# A nanobody against a Lachnospiraceae tRNA (Cmo5U34)-methyltransferase

Target sequence: MKKGGIFFSFENIAPNSEKGKQIVLQRWQNYQIANGKDPAEADAHIRRYGTEYFPITVNAHFETMQKGGFQNVELIWMSYMQAGFMGIKE

Starting nanobody, numbered sequentially like the target: EVQLVESGGGLVQAGGSLRLSCAASGFTFSDNIVTWYRQAPGKEREWVAAILSDGRTNYADSVKGRFTISRDNSKNTVYLQMNSLKPEDTAVYYCNVQQWRSVRRSDYYWGQGTQVTVSS

Predicted complex (target, then binder):
Amino acid sequence: MKKGGIFFSFENIAPNSEKGKQIVLQRWQNYQIANGKDPAEADAHIRRYGTEYFPITVNAHFETMQKGGFQNVELIWMSYMQAGFMGIKE
Amino acid sequence: EVQLVESGGGLVQAGGSLRLSCAASGFTFSDNIVTWYRQAPGKEREWVAAILSDGRTNYADSVKGRFTISRDNSKNTVYLQMNSLKPEDTAVYYCNVQQWRSVRRSDYYWGQGTQVTVSS
Repeated sequence: MKKGGIFFSFENIAPNSEKGKQIVLQRWQNYQIANGKDPAEADAHIRRYGTEYFPITVNAHFETMQKGGFQNVELIWMSYMQAGFMGIKE
Repeated sequence: EVQLVESGGGLVQAGGSLRLSCAASGFTFSDNIVTWYRQAPGKEREWVAAILSDGRTNYADSVKGRFTISRDNSKNTVYLQMNSLKPEDTAVYYCNVQQWRSVRRSDYYWGQGTQVTVSS
């Protein structure tokens, strides 16, 4: 019997609603500006969402991992439009 | 409609101070990012200072420690306190407001600018 390994993944994620996406993107833009990014560059960066990044929801990531045979699937980290997941493969 | 009026520019000697004002009508500053930009003759427009909706601020390296951006919500006005002015600070200063419309679009509104001239 093989002991299961812990697998980690780093994924782009989306909030569940359009209003949720707007709120998170606004907060992400604010974070970038507060940490020294030129406001115009920050706005251009976050506007690439939906053109260069096509994320799915956290729940969709859970479902995909579970269907892939992972058990004990957990969200271990989340920041704005990004998240870390873990799971144990049977 | 959104109107922005800058004031407070003028002629000042190097080492002096000025306070710029940006008064808004047609919307409330407290929910928007407000940025001061400047443009000197023959140069590209550059950002100077920003104040975020939650009150956090940041500055271009060239003005850190000398300029302070602040907001007075009771007057719907944003200020730029400029201290220790240098000849290279000479420019037209613009107030800019970013208004979010959607996930994919923001609108930008600009004042007409106020001239700051720093003599040596």

All structures and binding effects described here are computed predictions rather than laboratory measurements.

## Step 1

Introduce threonine 35 to phenylalanine, serine 106 to valine and tyrosine 108 to glutamate, and predicted binding declines. The variant cannot be placed reliably. Binder Thr35 rested against target Pro39, while Ser106 and Tyr108 hydrogen-bonded to target Arg47 and Asp43. Valine cannot make that side-chain bond, and glutamate may repel Asp43.

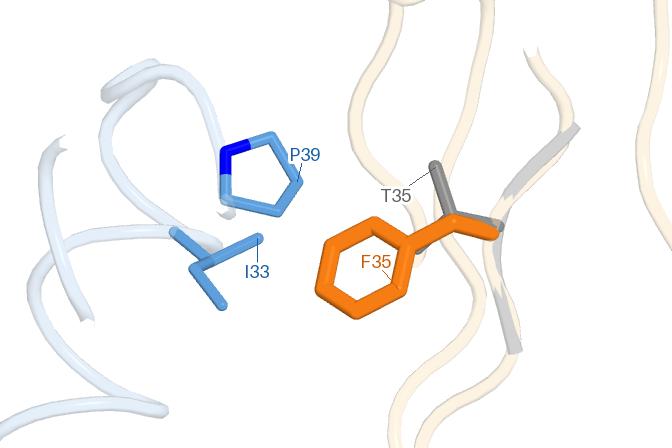
Threonine 35 to phenylalanine, overlaid on the earlier pose, with the old side chain gray, the new orange, and target Ile33 and Pro39 blue. In every panel, a dashed line is a polar contact in that particular model; only those that persist from model to model count as bonds in the text.

## Step 2

In predicted binding, valine 103 to methionine, arginine 104 to glutamine and arginine 105 to aspartate together fall behind the incumbent, still the starting design. No dependable pose emerges. In CDR3, Val103 sat against target Lys21, Gln22 and Leu25, where a longer chain may fit poorly. Both arginines only grazed the target.

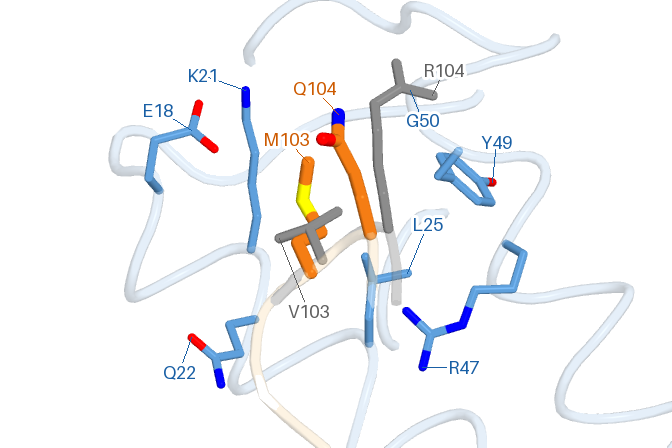
Valine 103 to methionine and arginine 104 to glutamine, near target Lys21, Gln22, Leu25 and Arg47.

## Step 3

With threonine 35 to arginine and leucine 52 to phenylalanine in place, the modelled binder appears to underperform the incumbent. Its position is uncertain. Leu52 in CDR2 lay against target Asn30, Ile33 and Ala34, and Thr35 against Pro39. Both replacements are larger, so crowding is plausible.

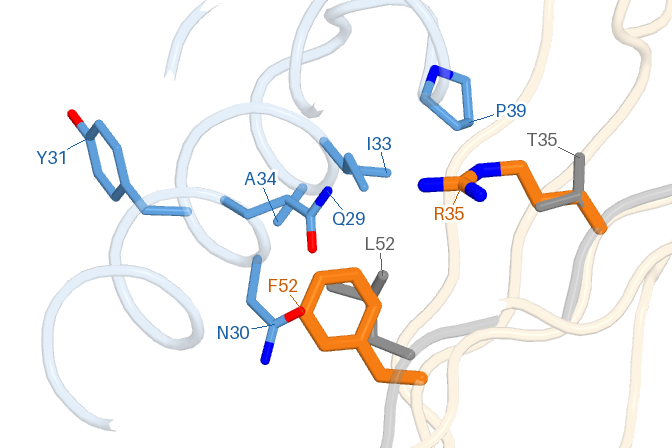
Leucine 52 to phenylalanine and threonine 35 to arginine, overlaid on the earlier pose near target Asn30, Ile33, Ala34 and Pro39.

## Step 4

The variant with isoleucine 33 to tryptophan, valine 103 to isoleucine and arginine 104 to leucine is a weaker predicted binder than the incumbent. It finds no convincing placement. The binder's Ile33, in CDR1, met the target's Gln29 and Ile33, and an indole may be too large there, although the CDR3 substitutions could also contribute.

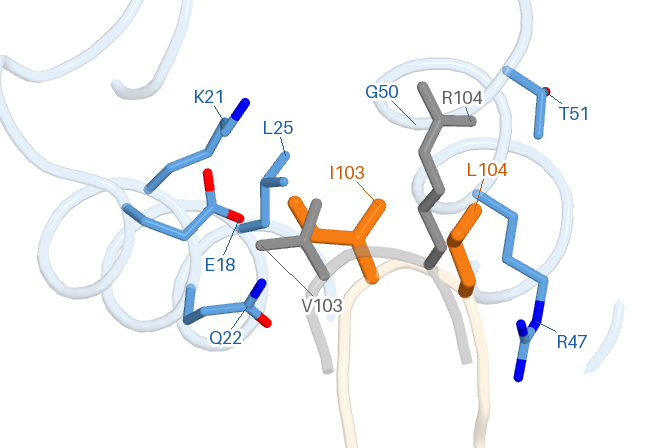
Valine 103 to isoleucine and arginine 104 to leucine, near target Gln22, Leu25, Arg47 and Gly50.

## Step 5

Benchmarked against the incumbent, tryptophan 100 to histidine with arginine 104 to tyrosine ranks lower for predicted binding. The pose is unresolved. Trp100 lay among target Gln22, Leu25, Gln26, Ile46 and Arg47 and hydrogen-bonded to Gln29. Smaller, more polar histidine probably cannot cover that helical surface.

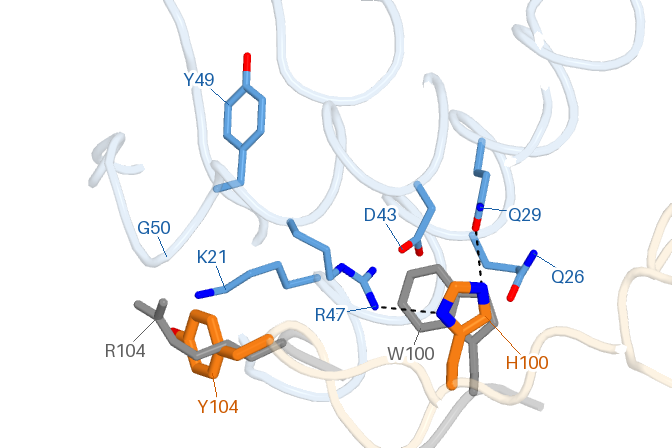
Tryptophan 100 to histidine and arginine 104 to tyrosine, near target Gln26, Gln29, Asp43 and Arg47.

## Step 6

Given threonine 57 to proline and serine 106 to lysine, the binder is predicted to bind better, and this becomes the incumbent. Ser106 hydrogen-bonded to target Arg47; the longer, positive lysine instead forms a salt bridge with Asp43 and a hydrogen bond with Gln29. That is an attractive explanation, but position 57, without steady contact before or after, could act through loop shape.

Elsewhere, binder Tyr37 gains a hydrogen bond to the target's Ala40 backbone, and the Ser53 backbone gains one to target Asn30. CDR2 loosens its hold on target Ala34.

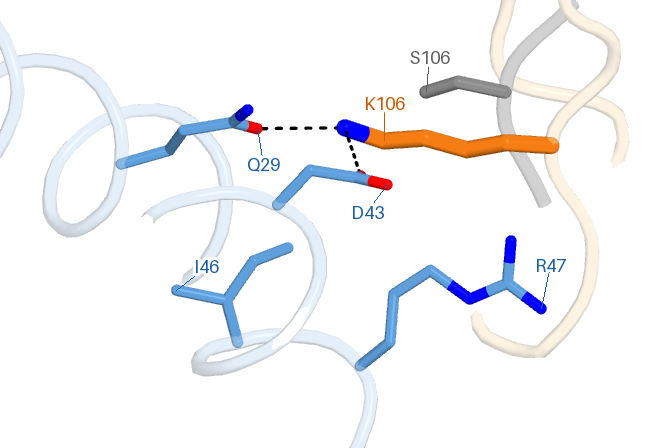
Serine 106 to lysine, with target Gln29, Asp43, Ile46 and Arg47.

## Step 7

Introduce leucine 52 to glutamine, serine 53 to glycine and tyrosine 108 to asparagine, and predicted binding drops sharply. No trustworthy pose remains. Leu52 and Ser53 both engaged target Asn30, while Tyr108 hydrogen-bonded to Asp43 and Arg47. Glycine lacks the serine hydroxyl, and asparagine probably lacks tyrosine's reach.

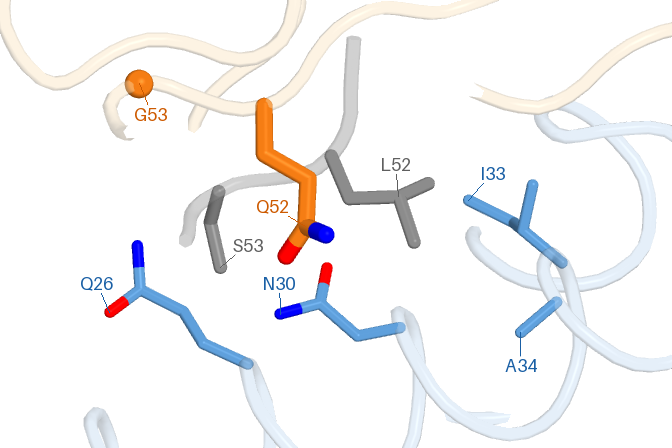
Leucine 52 to glutamine and serine 53 to glycine, overlaid on the earlier pose near target Gln26, Asn30, Ile33 and Ala34.

## Step 8

In predicted binding, serine 53 to glutamine, asparagine 58 to leucine and valine 103 to phenylalanine amount to little gain or loss. The incumbent stays. The variant docks differently: Gln53 trades target Asn30 for Asn12, Trp28 and Gln82, Leu58 trades target Ile33 for Phe10 and Trp77, and Phe103 has no steady partner. The tie therefore says little about their fit at the original site.

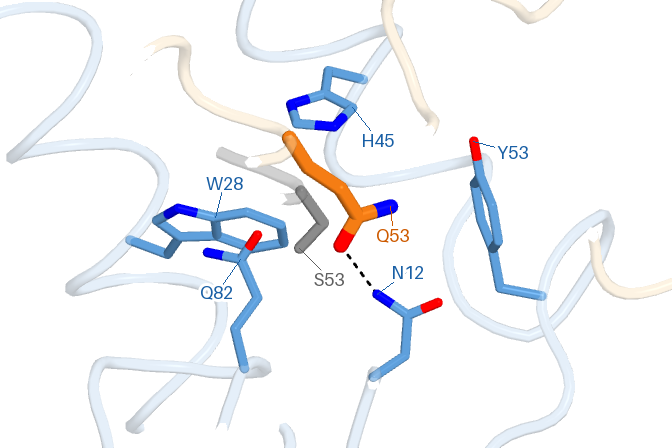
Serine 53 to glutamine, with the old binder overlaid on the new pose, near target Asn12, Trp28 and Gln82.

## Step 9

With serine 53 to aspartate, aspartate 54 to leucine and asparagine 58 to aspartate in place, the modelled binder appears to underperform the incumbent badly. Docking is inconclusive. Ser53 hydrogen-bonded to target Asn30, which Asp54 only brushed, and Asn58 to the target's Ile33 backbone. Aspartates may suit these neutral partners poorly, having no side-chain hydrogen to donate.

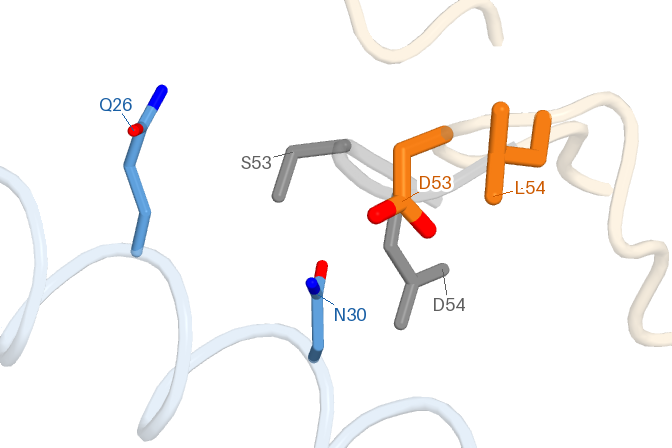
Serine 53 to aspartate and aspartate 54 to leucine, overlaid on the earlier pose beside target Gln26 and Asn30.

## Step 10

The variant with aspartate 31 to tryptophan, serine 53 to tyrosine and glutamine 98 to leucine is a far weaker predicted binder than the incumbent. It has no reliable placement. Leucine cannot reproduce Gln98's hydrogen bond to target Gln29, and the rings may crowd target Gln26 and Asn30, which the small Asp31 and Ser53 faced.

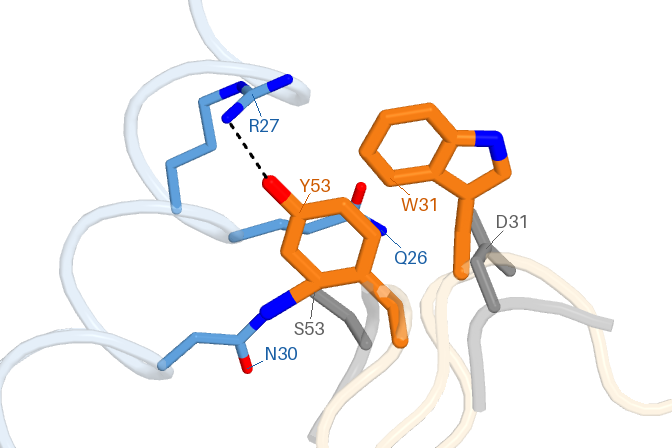
Serine 53 to tyrosine and aspartate 31 to tryptophan, near target Gln26, Arg27 and Asn30.

## Step 11

Benchmarked against the incumbent, aspartate 31 to lysine, isoleucine 33 to leucine and tyrosine 108 to alanine together rank far lower for predicted binding. The pose is again uncertain. Asp31 was peripheral, and leucine preserves the hydrophobic character facing target Ile33. Alanine cannot make Tyr108's bonds to target Asp43 and Arg47, making it the likeliest cause.

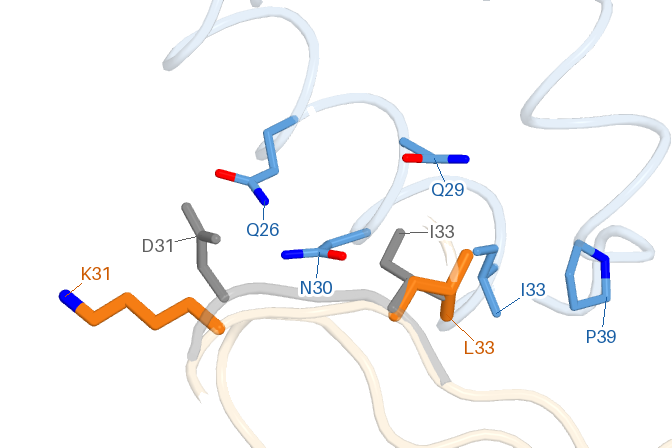
Isoleucine 33 to leucine and aspartate 31 to lysine, near target Gln26, Gln29 and Ile33.

## Step 12

Given leucine 52 to glutamine and arginine 56 to phenylalanine, the binder is expected to bind about as before, so the incumbent stays. Gln52 adds a hydrogen bond to target Asn30 but gives up leucine's contact with target Ile33, and Phe56 has no steady partner. Binder Trp47 gains target Gly36, while binder Ile33 loses its contacts. These exchanges may cancel, and they suggest Gln52 alone does not explain step 7.

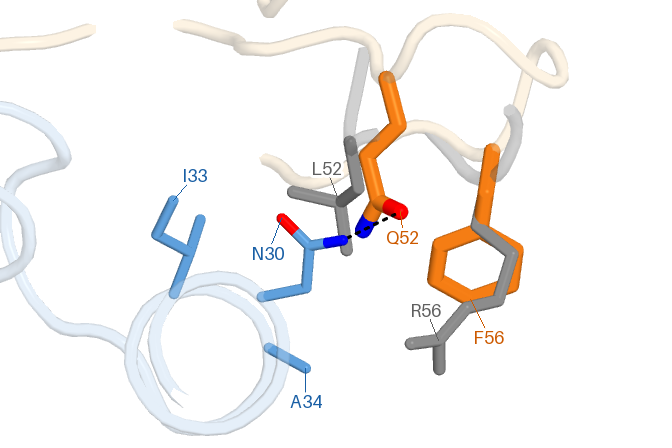
Leucine 52 to glutamine and arginine 56 to phenylalanine, with target Asn30, Ile33 and Ala34.

## Step 13

Introduce aspartate 54 to glycine and tyrosine 108 to valine, and predicted binding declines. The binder adopts another pose, in which neither new residue holds a contact. Asp54 only skimmed target Asn30, so losing Tyr108's bonds to Asp43 and Arg47 seems the more important change.

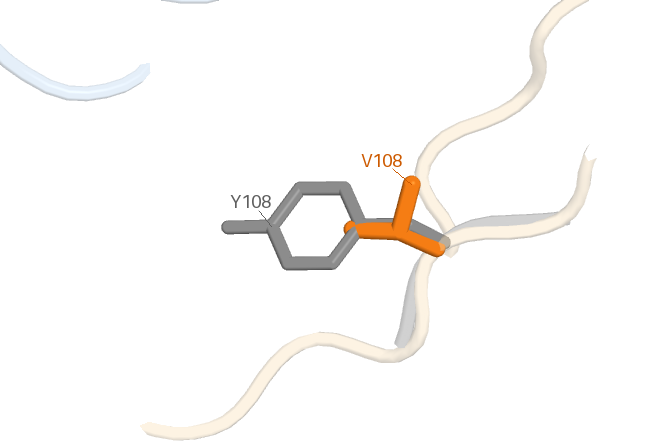
Tyrosine 108 to valine, with the old binder overlaid on the new pose and no target residue close enough to draw.

## Step 14

In predicted binding, isoleucine 33 to leucine, leucine 52 to threonine and asparagine 58 to glycine together improve on the incumbent and replace it. Leu33 keeps target Ile33 but releases Gln29, and the smaller Thr52 still meets target Asn30 and Ile33. Gly58 gives up asparagine's hydrogen bond to the target backbone.

Framework Trp47 gains target Gly36 and Lys37, and Ser53 gains a bond to Gln26, though binder Tyr37 loses its bonds to Asp38 and Ala40. Less bulk in CDR2 may let the surfaces settle together, but no substitution is tested alone.

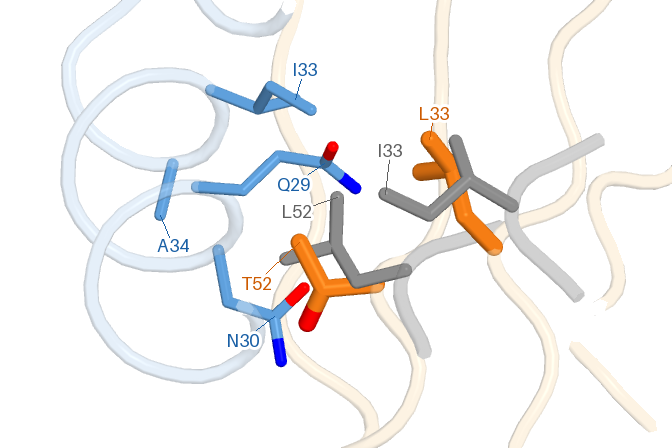
Leucine 52 to threonine and isoleucine 33 to leucine, with target Gln29, Asn30, Ile33 and Ala34.

## Step 15

With leucine 33 to tyrosine, tyrosine 59 to tryptophan and arginine 104 to methionine in place, the modelled binder appears to fall far short of the incumbent. No credible pose is found. Tyr59 and Arg104 had only glancing contacts, whereas Leu33 sat against target Ile33. As in step 4, a ring there may be too bulky.

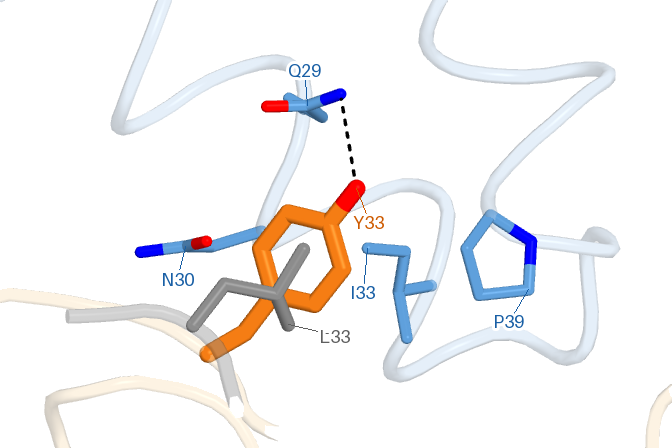
Leucine 33 to tyrosine, near target Gln29, Asn30, Ile33 and Pro39.

## Step 16

The variant with serine 102 to asparagine, arginine 104 to threonine and aspartate 107 to proline is a stronger predicted binder than the incumbent and succeeds it. Asn102 rests against target Gln22, which serine only brushed. Thr104 lies against target Gly50 and bonds through its backbone to Arg47, where arginine was marginal. Position 107 still has no steady contact, though proline may stiffen CDR3.

Binder Trp100 and the Val103 backbone now hydrogen-bond to target Gln22, and Val103 shifts from Glu18 and Lys21 to Leu25. The credit belongs to the combination.

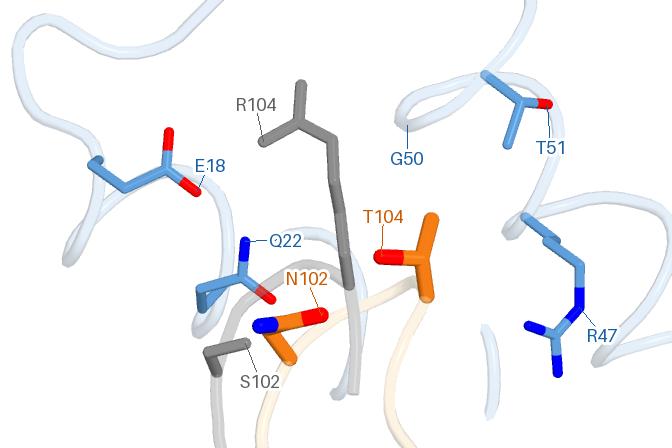
Arginine 104 to threonine and serine 102 to asparagine, near target Gln22, Arg47 and Gly50.

## What this target wants from a binder

The best design carries the substitutions from steps 6, 14 and 16. Its predicted binding is far better than the start's, with moderate confidence in the interface.

Final sequence: EVQLVESGGGLVQAGGSLRLSCAASGFTFSDNLVTWYRQAPGKEREWVAAITSDGRPGYADSVKGRFTISRDNSKNTVYLQMNSLKPEDTAVYYCNVQQWRNVTRKPYYWGQGTQVTVSS

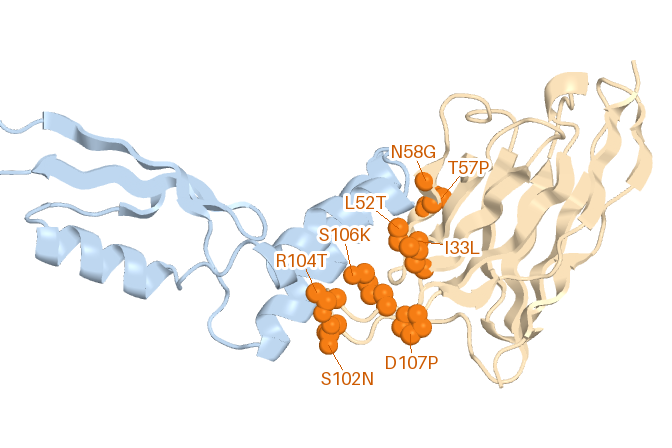
The whole final complex, with the target pale blue, the binder pale orange and side chains that differ from the start as orange spheres.

The predictions favor a CDR3 with a large aromatic, Trp100, and a compact hydrophobe, Val103, against target Leu25 and Ile46. Around them they favor hydrogen bonding: Gln98 to target Gln29, Tyr108 to Asp43, and the backbone of a short Thr104 to Arg47. Positive Lys106 pairs with Asp43, despite lying near the like charge of Arg47.

Across the rest of the interface, they favor an aliphatic residue at binder position 33 against target Ile33, and small polar residues at 52 to 54 around target Asn30. Framework Trp47 covers the target's Gly36 to Pro39.

They disfavor rings at binder position 33, bulk at 35, and replacing Trp100 or Tyr108, while replacing Ser53 or Val103 always accompanied a lost or changed pose. Since every step combines substitutions, these preferences remain inferences.